Target, a DUF192 domain-containing protein from Anaerosolibacter: MLKNITTGEMLVHKLEHADTPAKAVQGLLGRSRIEDNYAMIIYHCQSIHTWYMKFSIDVIFLDPYKRVLCIVKNMAPWRYIGYIKGSEYAIESKVNSFSSRIAIGDQLAW

Starting design, an 83-residue minibinder: MEEEPDEDTLREAGEQAMALAAYLRFKADRDPDWNLEAIRLELAIIRKIYKDHKEHPVFRRKAKKAIREIERIIRRKERRRRR

The predicted pose of the binder on its target:
Amino acid sequence: MLKNITTGEMLVHKLEHADTPAKAVQGLLGRSRIEDNYAMIIYHCQSIHTWYMKFSIDVIFLDPYKRVLCIVKNMAPWRYIGYIKGSEYAIESKVNSFSSRIAIGDQLAW
Amino acid sequence: MEEEPDEDTLREAGEQAMALAAYLRFKADRDPDWNLEAIRLELAIIRKIYKDHKEHPVFRRKAKKAIREIERIIRRKERRRRR
């Protein structure tokens, strides 16, 4: 369960953890869609590419303390973003799932 | 069934491949024990793009250069891990 501690809001219930190098590189590759109530957390991540992806996503970068550093909305397939200085996590979600309910500096928890 | 990238997208992908190579070098330098598996998996993705789209000259040149950079990173880390 992903929460915004700063606002007290629950963001999504379904979390997948990409906590190995293989899972982190795979990401959401190979999928044709994801649910609104879903996010993938990619650990130890400062850069994201969407090569071969089939749909757009929102990407949120977090520091080691799980504070929001950067919010990338509507990242299309065949794009790259990096390097996000200080990032330790990246969260990928469906476009407009919860990006409007967070702000830079907000504290998240899972 | 899924759309293929157009020429402008491939040109940008070539630049993006160079950026990813620089990022991997930066990570490898800061963390000598960083897992080579992640680097190899990223290389495999770039090699697939290269194989699929090497008929595009600008992309081909940039992608090949990125591949060489990542291969050098891997060779350097493998030497440091030898007994």
């Amino acid at each position: 369960m992903l929460k915004n501690i700063t606002t007290g809001e629950m963001l999504v219930h379904k979390l997948e953890h990409a906590d190995t190098p293989a899972k982190a590189v795979q990401g959401l590759l190979g999928r044709s869609r994801i649910e609104d109530n879903y996010a993938m957390i990619i650990y130890h991540c400062q850069s994201i590419h969407t090569w071969y992806m089939k749909f757009s996503i929102d990407v949120i970068f977090l520091d080691p303390y799980k504070r929001v550093l950067c919010i990338v909305k509507n990242m299309a397939p065949w794009r790259y973003i990096g390097y996000i200085k200080g990032s330790e996590y990246a969260i990928e979600s469906k476009v407009n799932s919860f990006s409007s309910r967070i702000a830079i500096g907000d504290q998240l928890a899972w | 069934m899924e759309e293929e990238p157009d020429e402008d997208t491939l040109r940008e992908a070539g630049e993006q491949a160079m950026a990813l190579a620089a990022y991997l070098r930066f990570k490898a330098d800061r963390d000598p024990d960083w897992n080579l598996e992640a680097i190899r998996l990223e290389l495999a993705i770039i090699r697939k793009i290269y194989k699929d789209h090497k008929e595009h000259p600008v992309f081909r040149r940039k992608a090949k250069k990125a591949i060489r950079e990542i291969e050098r990173i891997i060779r350097r880390k493998e030497r440091r891990r030898r007994r």

The site on the target consists largely of loops, which present H44, Q46, H49 and the aromatic residues W51, Y52, W78, Y80 and Y83, together with a helical patch formed by P21, A22, A24 and V25. The starting binder covers it with two helices. Along helix 1, binder Q16, A19 and L20 lie against the surface around target W51 and Y80, while binder Y23 and K27 hydrogen-bond to target Q46. Helix 2 runs from the helical patch past target H49 to Y52.

All structures and binding effects described here come from computational prediction, and none is a laboratory measurement. Each step applies one or more edits to the running best and is compared with it.

The first step, A17G in binder helix 1, is predicted to impair binding. The alanine only grazes target W51, as does the glycine, but nearby binder Q16 stops packing against that tryptophan. Glycine favors helices much less than alanine does, so a plausible cause is a less stable helix beside W51. The starting design remains the running best.

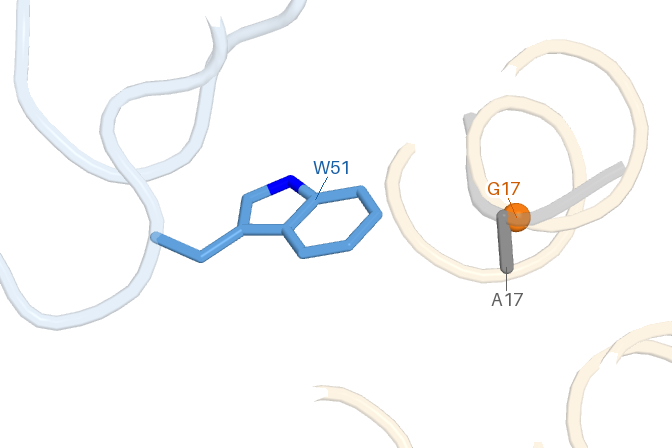
Binder edit A17G beside target W51, with the old side chain in gray, the new one in orange and target residues in blue. Throughout, dashed lines are the polar contacts of just the one model drawn; the text counts only contacts that most of the models share.

Step 2 combines E3L, in the binder's N-terminal loop, with A38V in helix 2, and the modelled interaction gets stronger. The glutamate at position 3 has no lasting contact with the target, whereas the leucine rests against target K54. At position 38, valine keeps the contact with target P21 and offers the proline ring more nonpolar surface. Binder Q16 also gains a hydrogen bond to the backbone of target W78. Either edit could be responsible, and both are carried forward in the new running best.

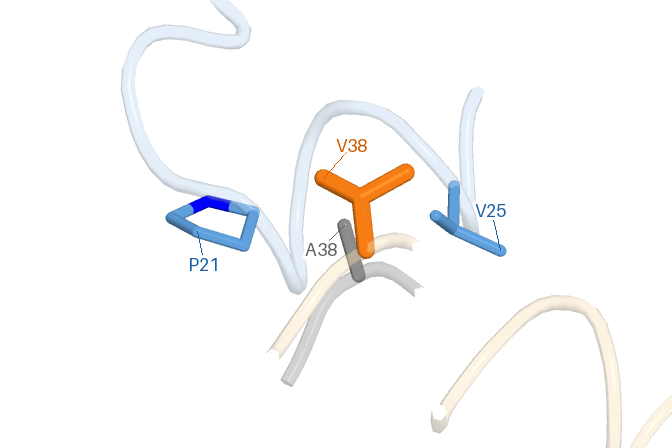
Binder edit A38V with target P21 and V25.

In step 3, L3R leaves predicted binding about the same. The arginine gives up the contact with target K54, as might be expected of two positively charged side chains. Elsewhere, binder Q16 loses its bond to the target W78 backbone, and binder W34 settles against target D19, T20 and P21. The leucine contact thus seems dispensable, which hints that A38V matters more in the previous step, although shifts elsewhere could mask a loss. The running best keeps L3.

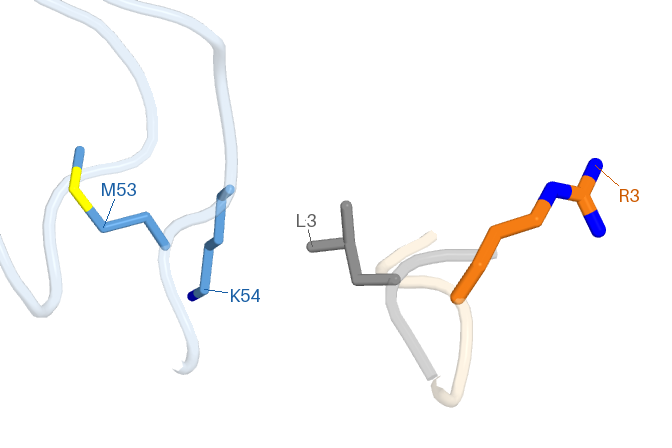
Binder edit L3R with target M53 and K54.

Predicted binding is weaker after step 4, which introduces I49W in helix 2. Like the isoleucine, the tryptophan packs against target W51, Y52 and W78 and forms a backbone hydrogen bond to Y52. Binder I45, one turn away, loses contact with target W51, while binder W34 gains one with target P21. The larger ring finds no new partners and may crowd an aromatic cluster that isoleucine already fits. The edit is discarded.

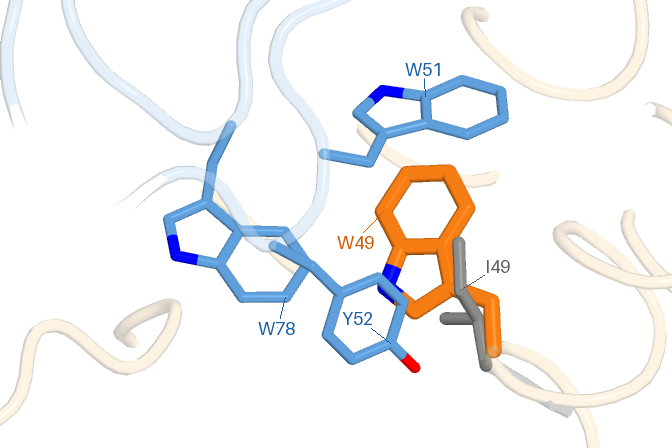
Binder edit I49W among target W51, Y52 and W78.

Step 5 repeats A17G, now on the design carrying L3 and V38, and is predicted to be damaging. Position 17 remains at the margin of target W51, but binder I45 and I46 both lose their packing on that residue, and binder Q16 loses its bond to the target W78 backbone. New contacts from binder W34 to target D19, T20 and P21 do not make up for the change. A loss on both backgrounds supports the idea that alanine helps hold the helices in place around W51, and A17 stays.

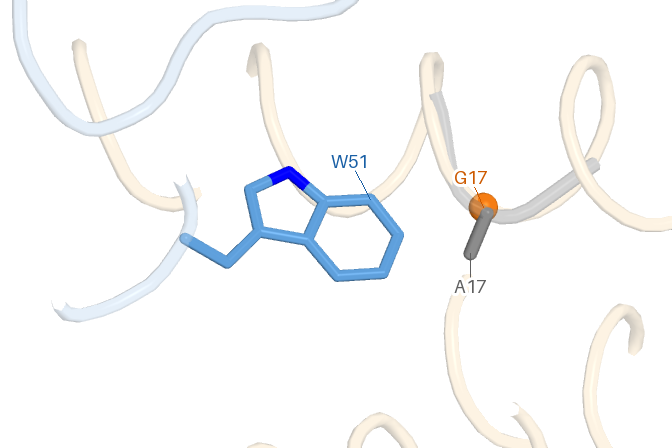
Binder edit A17G next to target W51.

The helix 1 edit K27L, in step 6, is predicted to be tolerated, with no clear gain or loss. The lysine hydrogen-bonds to target Q46, whereas leucine has no polar group on its side chain and only brushes that residue. Binder W34 again picks up target D19, T20 and P21. The lysine's bond may be worth little because it competes with water, or the tryptophan contacts may offset its loss. The running best is unchanged.

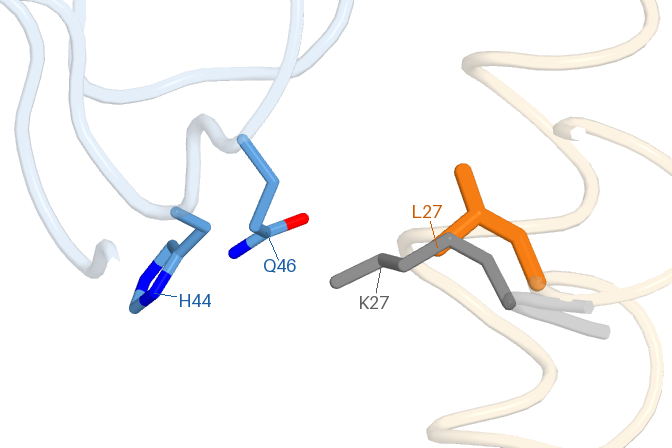
Binder edit K27L with target H44 and Q46.

Step 7 pairs E2P, near the binder's N-terminus, with D31Y, in the loop between the helices, and is predicted to improve binding. Neither residue at position 2 makes a persistent target contact, nor does the aspartate at 31. The tyrosine, however, packs against target H44 and hydrogen-bonds to target E88. Around it, binder R30 forms a salt bridge with E88, binder Y23 bonds to the target Q46 backbone, and binder W34 reaches target D19. Removing a negative charge near E88 could help as much as adding the ring, and a contribution from the proline cannot be excluded. Both edits enter the running best.

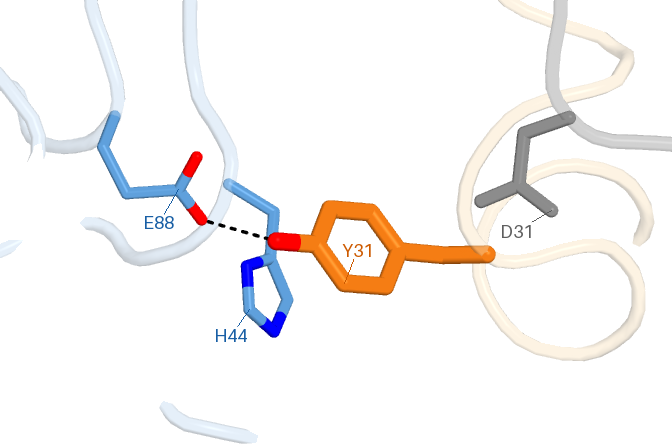
Binder edit D31Y with target H44 and E88, the old binder superposed on the new pose.

With A17S in step 8, the modelled interaction gets weaker. Serine, like alanine, makes only glancing contact with target W51, and nothing else shifts appreciably, so the contacts do not explain the result. Serine shares with glycine a lower helix propensity and a less nonpolar character than alanine, which could account for both substitutions. Alanine is retained.

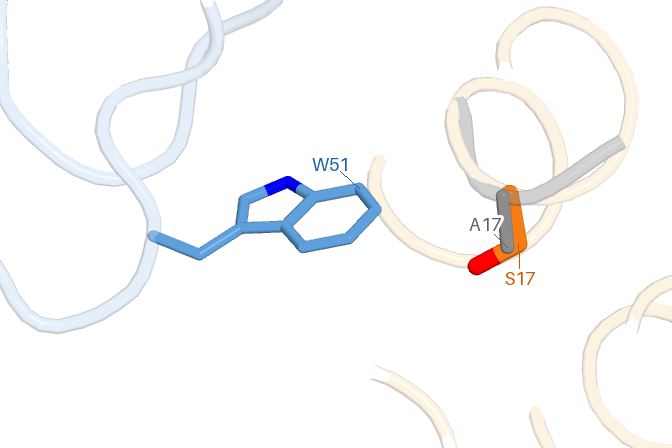
Binder edit A17S beside target W51.

Step 9 reverses the loop edit with Y31D and adds L41A in helix 2; together they are predicted to impair binding. The aspartate loses the tyrosine's contacts with target H44 and E88, and the salt bridge from binder R30 to E88 disappears, as does the packing of binder W34 on target Y43. Leucine at 41 spans target P21, A22 and V25, but alanine reaches only V25. Both the returning charge and the thinner nonpolar packing are plausible causes, and the step cannot separate them. Neither edit is kept.

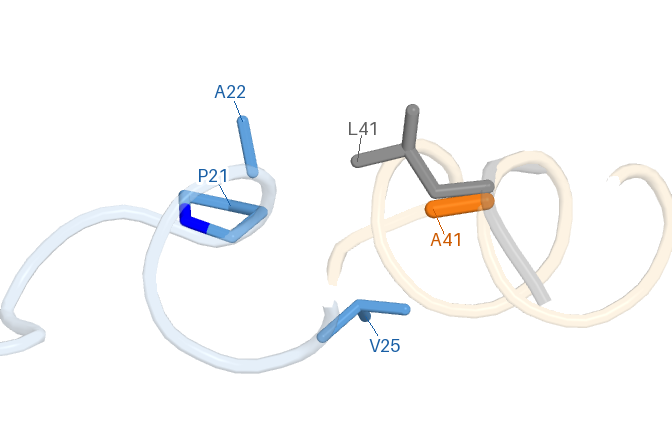
Binder edit L41A facing target P21, A22 and V25.

In step 10, W34Y in helix 2 makes predicted binding weaker. In the running best, the tryptophan lies across target D19, T20, P21, A24, Y43 and H44, while the tyrosine holds no stable contact at all. Binder N35 moves against target P21, but binder Y23, R30 and Y31 lose their respective links to the target Q46 backbone, E88 and H44. The broad indole ring appears to anchor this end of the binder in a way that a smaller aromatic ring cannot. W34 stays in place.

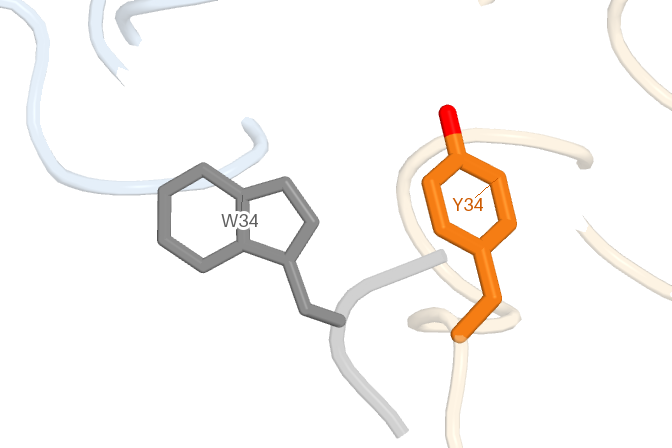
Binder edit W34Y, with the old binder superposed on the new pose and no target residue near enough to be drawn.

Step 11 makes the helix 1 edit F26R, and the modelled interaction is essentially unchanged. The phenylalanine has only slight contact with target Y83 in the running best, whereas the arginine packs against it. A long arginine side chain can lie along an aromatic ring, but the added contact brings no evident benefit at this seemingly peripheral position. The edit is not adopted.

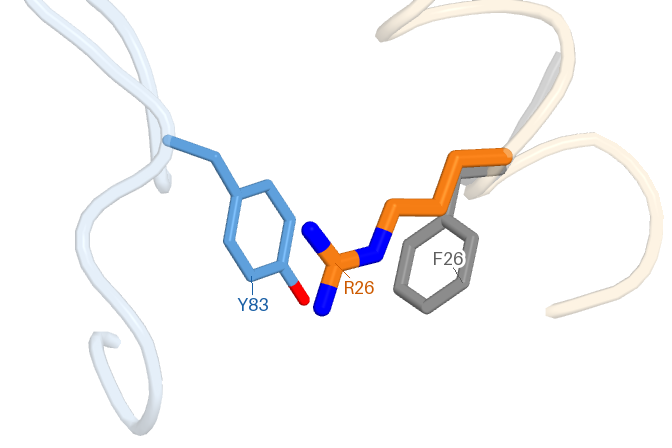
Binder edit F26R beside target Y83.

The loop edit Y31Q, in step 12, is predicted to be tolerated, neither helping nor harming. Glutamine keeps neither the packing on target H44 nor the hydrogen bond to target E88, and the salt bridge from binder R30 is also lost. These contacts therefore look unnecessary, despite appearing alongside the gain in step 7. If position 31 contributes to that gain, it may do so by shedding the aspartate's charge, which tyrosine and glutamine both achieve. The running best retains Y31.

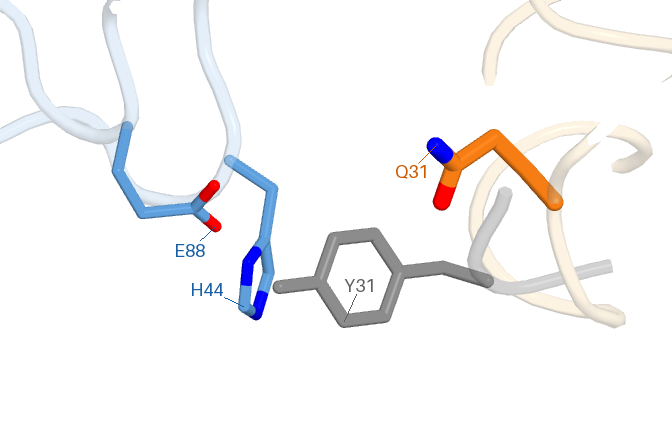
Binder edit Y31Q with target H44 and E88.

Step 13, E42L in helix 2, is predicted to be damaging. The glutamate both packs on target V25 and hydrogen-bonds to target H49, and leucine preserves only the packing. Binder I45 also loses H49, and binder Y23 loses its contacts with target S47 and the Q46 backbone. The polar link to the histidine seems to help seat the middle of the interface, so the edit is dropped.

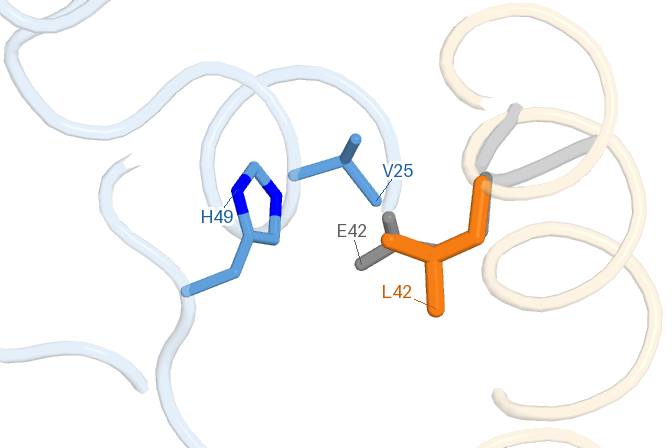
Binder edit E42L with target V25 and H49.

Predicted binding is much weaker with E42A in step 14. Alanine cannot bond to target H49 and scarcely reaches target V25. Binder I45 now touches V25, but losses extend to both ends of the site: the backbone bond from binder I49 to target Y52, and the contacts of binder R30 and Y31 with target E88 and H44. Together with the milder effect of leucine, this suggests that glutamate contributes both through its carboxylate and through the packing of its carbon chain. E42 is kept.

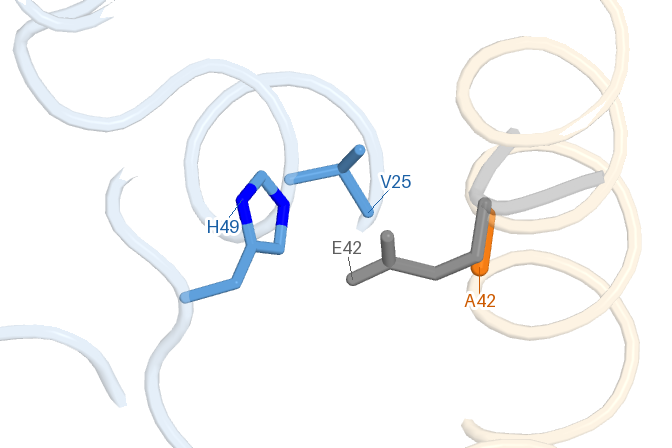
Binder edit E42A with target V25 and H49.

In step 15, W34S is predicted to impair binding. The small polar serine retains none of the tryptophan's packing on the target surface around P21, Y43 and H44, and binder Y31 also comes away from H44. As with tyrosine, the likely cause is the loss of a wide ring covering this patch. The running best is unchanged.

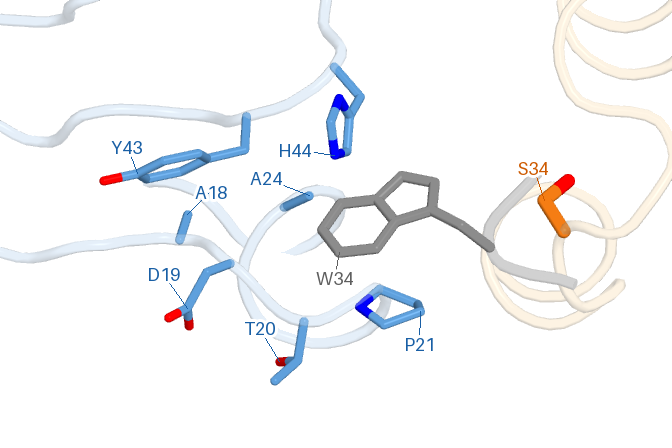
Binder edit W34S with target A18, D19, T20, P21, A24, Y43 and H44.

The modelled interaction gets weaker in step 16, with Q16E in helix 1. Glutamate keeps the hydrogen bond to target W51 and the packing on target R79 and Y80, and adds a bond to the Y80 backbone. However, it no longer packs on W51, and neither does binder I45. No salt bridge forms with R79, so the cost of partly burying a charge may go unpaid. The neutral glutamine is retained.

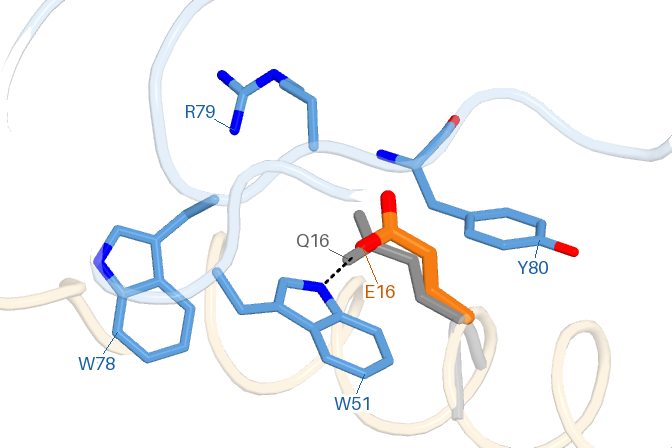
Binder edit Q16E with target W51, W78, R79 and Y80.

Step 17 combines W34Y with D52L, both in helix 2, and is predicted to be severely damaging. The tyrosine again abandons the tryptophan's contacts, binder N35 moves onto target P21, and binder R30 and Y31 disengage from target E88 and H44. At binder position 52, a hydrogen bond to target Y52 gives way to nonpolar packing on the same residue. Because W34Y alone causes a smaller loss, D52L probably adds to the harm, though it is not tested by itself. Both edits are discarded.

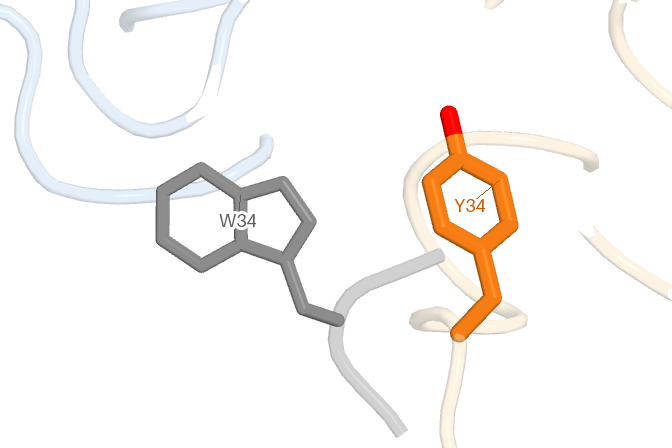
Binder edit W34Y from the paired change, with the old binder superposed on the new pose and no target residue within drawing range.

Step 18, A13V in helix 1, is predicted to be advantageous. The alanine hardly reaches target W51, whereas valine packs against it. Binder I45 loses its own contact with W51, and binder W34 loses target Y43, without cancelling the benefit. The extra methyl groups probably fill open space beside the indole ring. The edit is carried forward.

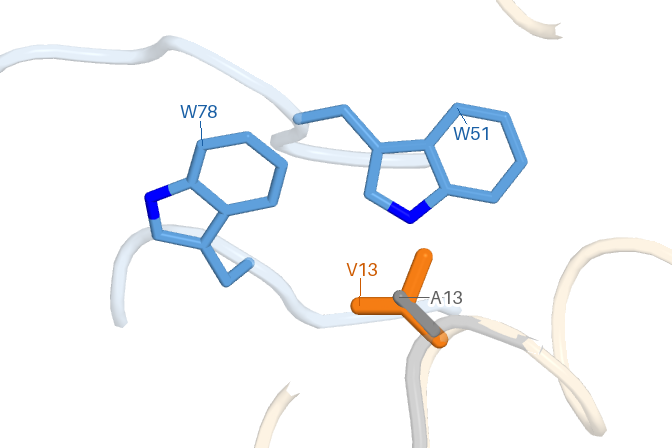
Binder edit A13V with target W51 and W78.

The best design overall carries E2P, E3L, A13V, D31Y and A38V. Its predicted binding is much stronger than that of the starting design, and its interface is modelled with confidence.

Final design: MPLEPDEDTLREVGEQAMALAAYLRFKADRYPDWNLEVIRLELAIIRKIYKDHKEHPVFRRKAKKAIREIERIIRRKERRRRR

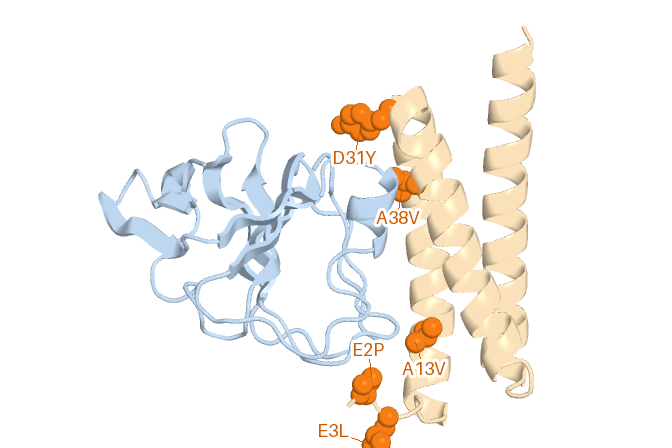
The complete final complex, with the target in pale blue, the binder in pale orange and side chains that differ from the start as orange spheres.

The predictions favor a binder that surrounds target W51 with well-fitted aliphatic side chains and a neutral amide. Valine at binder position 13, glutamine at 16 and isoleucine at 49 each do better than the alternative tried, and binder L20 and I46 complete this packing. Alanine is preferred at 17, probably to support the helix. On the target's P21 and V25 patch, the favored arrangement has tryptophan at binder position 34, with valine at 38 and leucine at 41, although the last two are assessed only in paired edits.

Among polar contacts, the predictions most clearly favor glutamate at binder position 42, bonded to target H49, and more tentatively aspartate at 52, bonded to target Y52. Binder Y23 lies against target Q46 and Y83 in the final model but is never varied. Binder positions 3, 26, 27 and 31 each accept a quite different side chain with little predicted effect. The changes to avoid are glycine or serine at 17, a smaller residue at 34, a nonpolar replacement at 42, a bulky ring at 49, and negative charge at 16 and possibly at 31.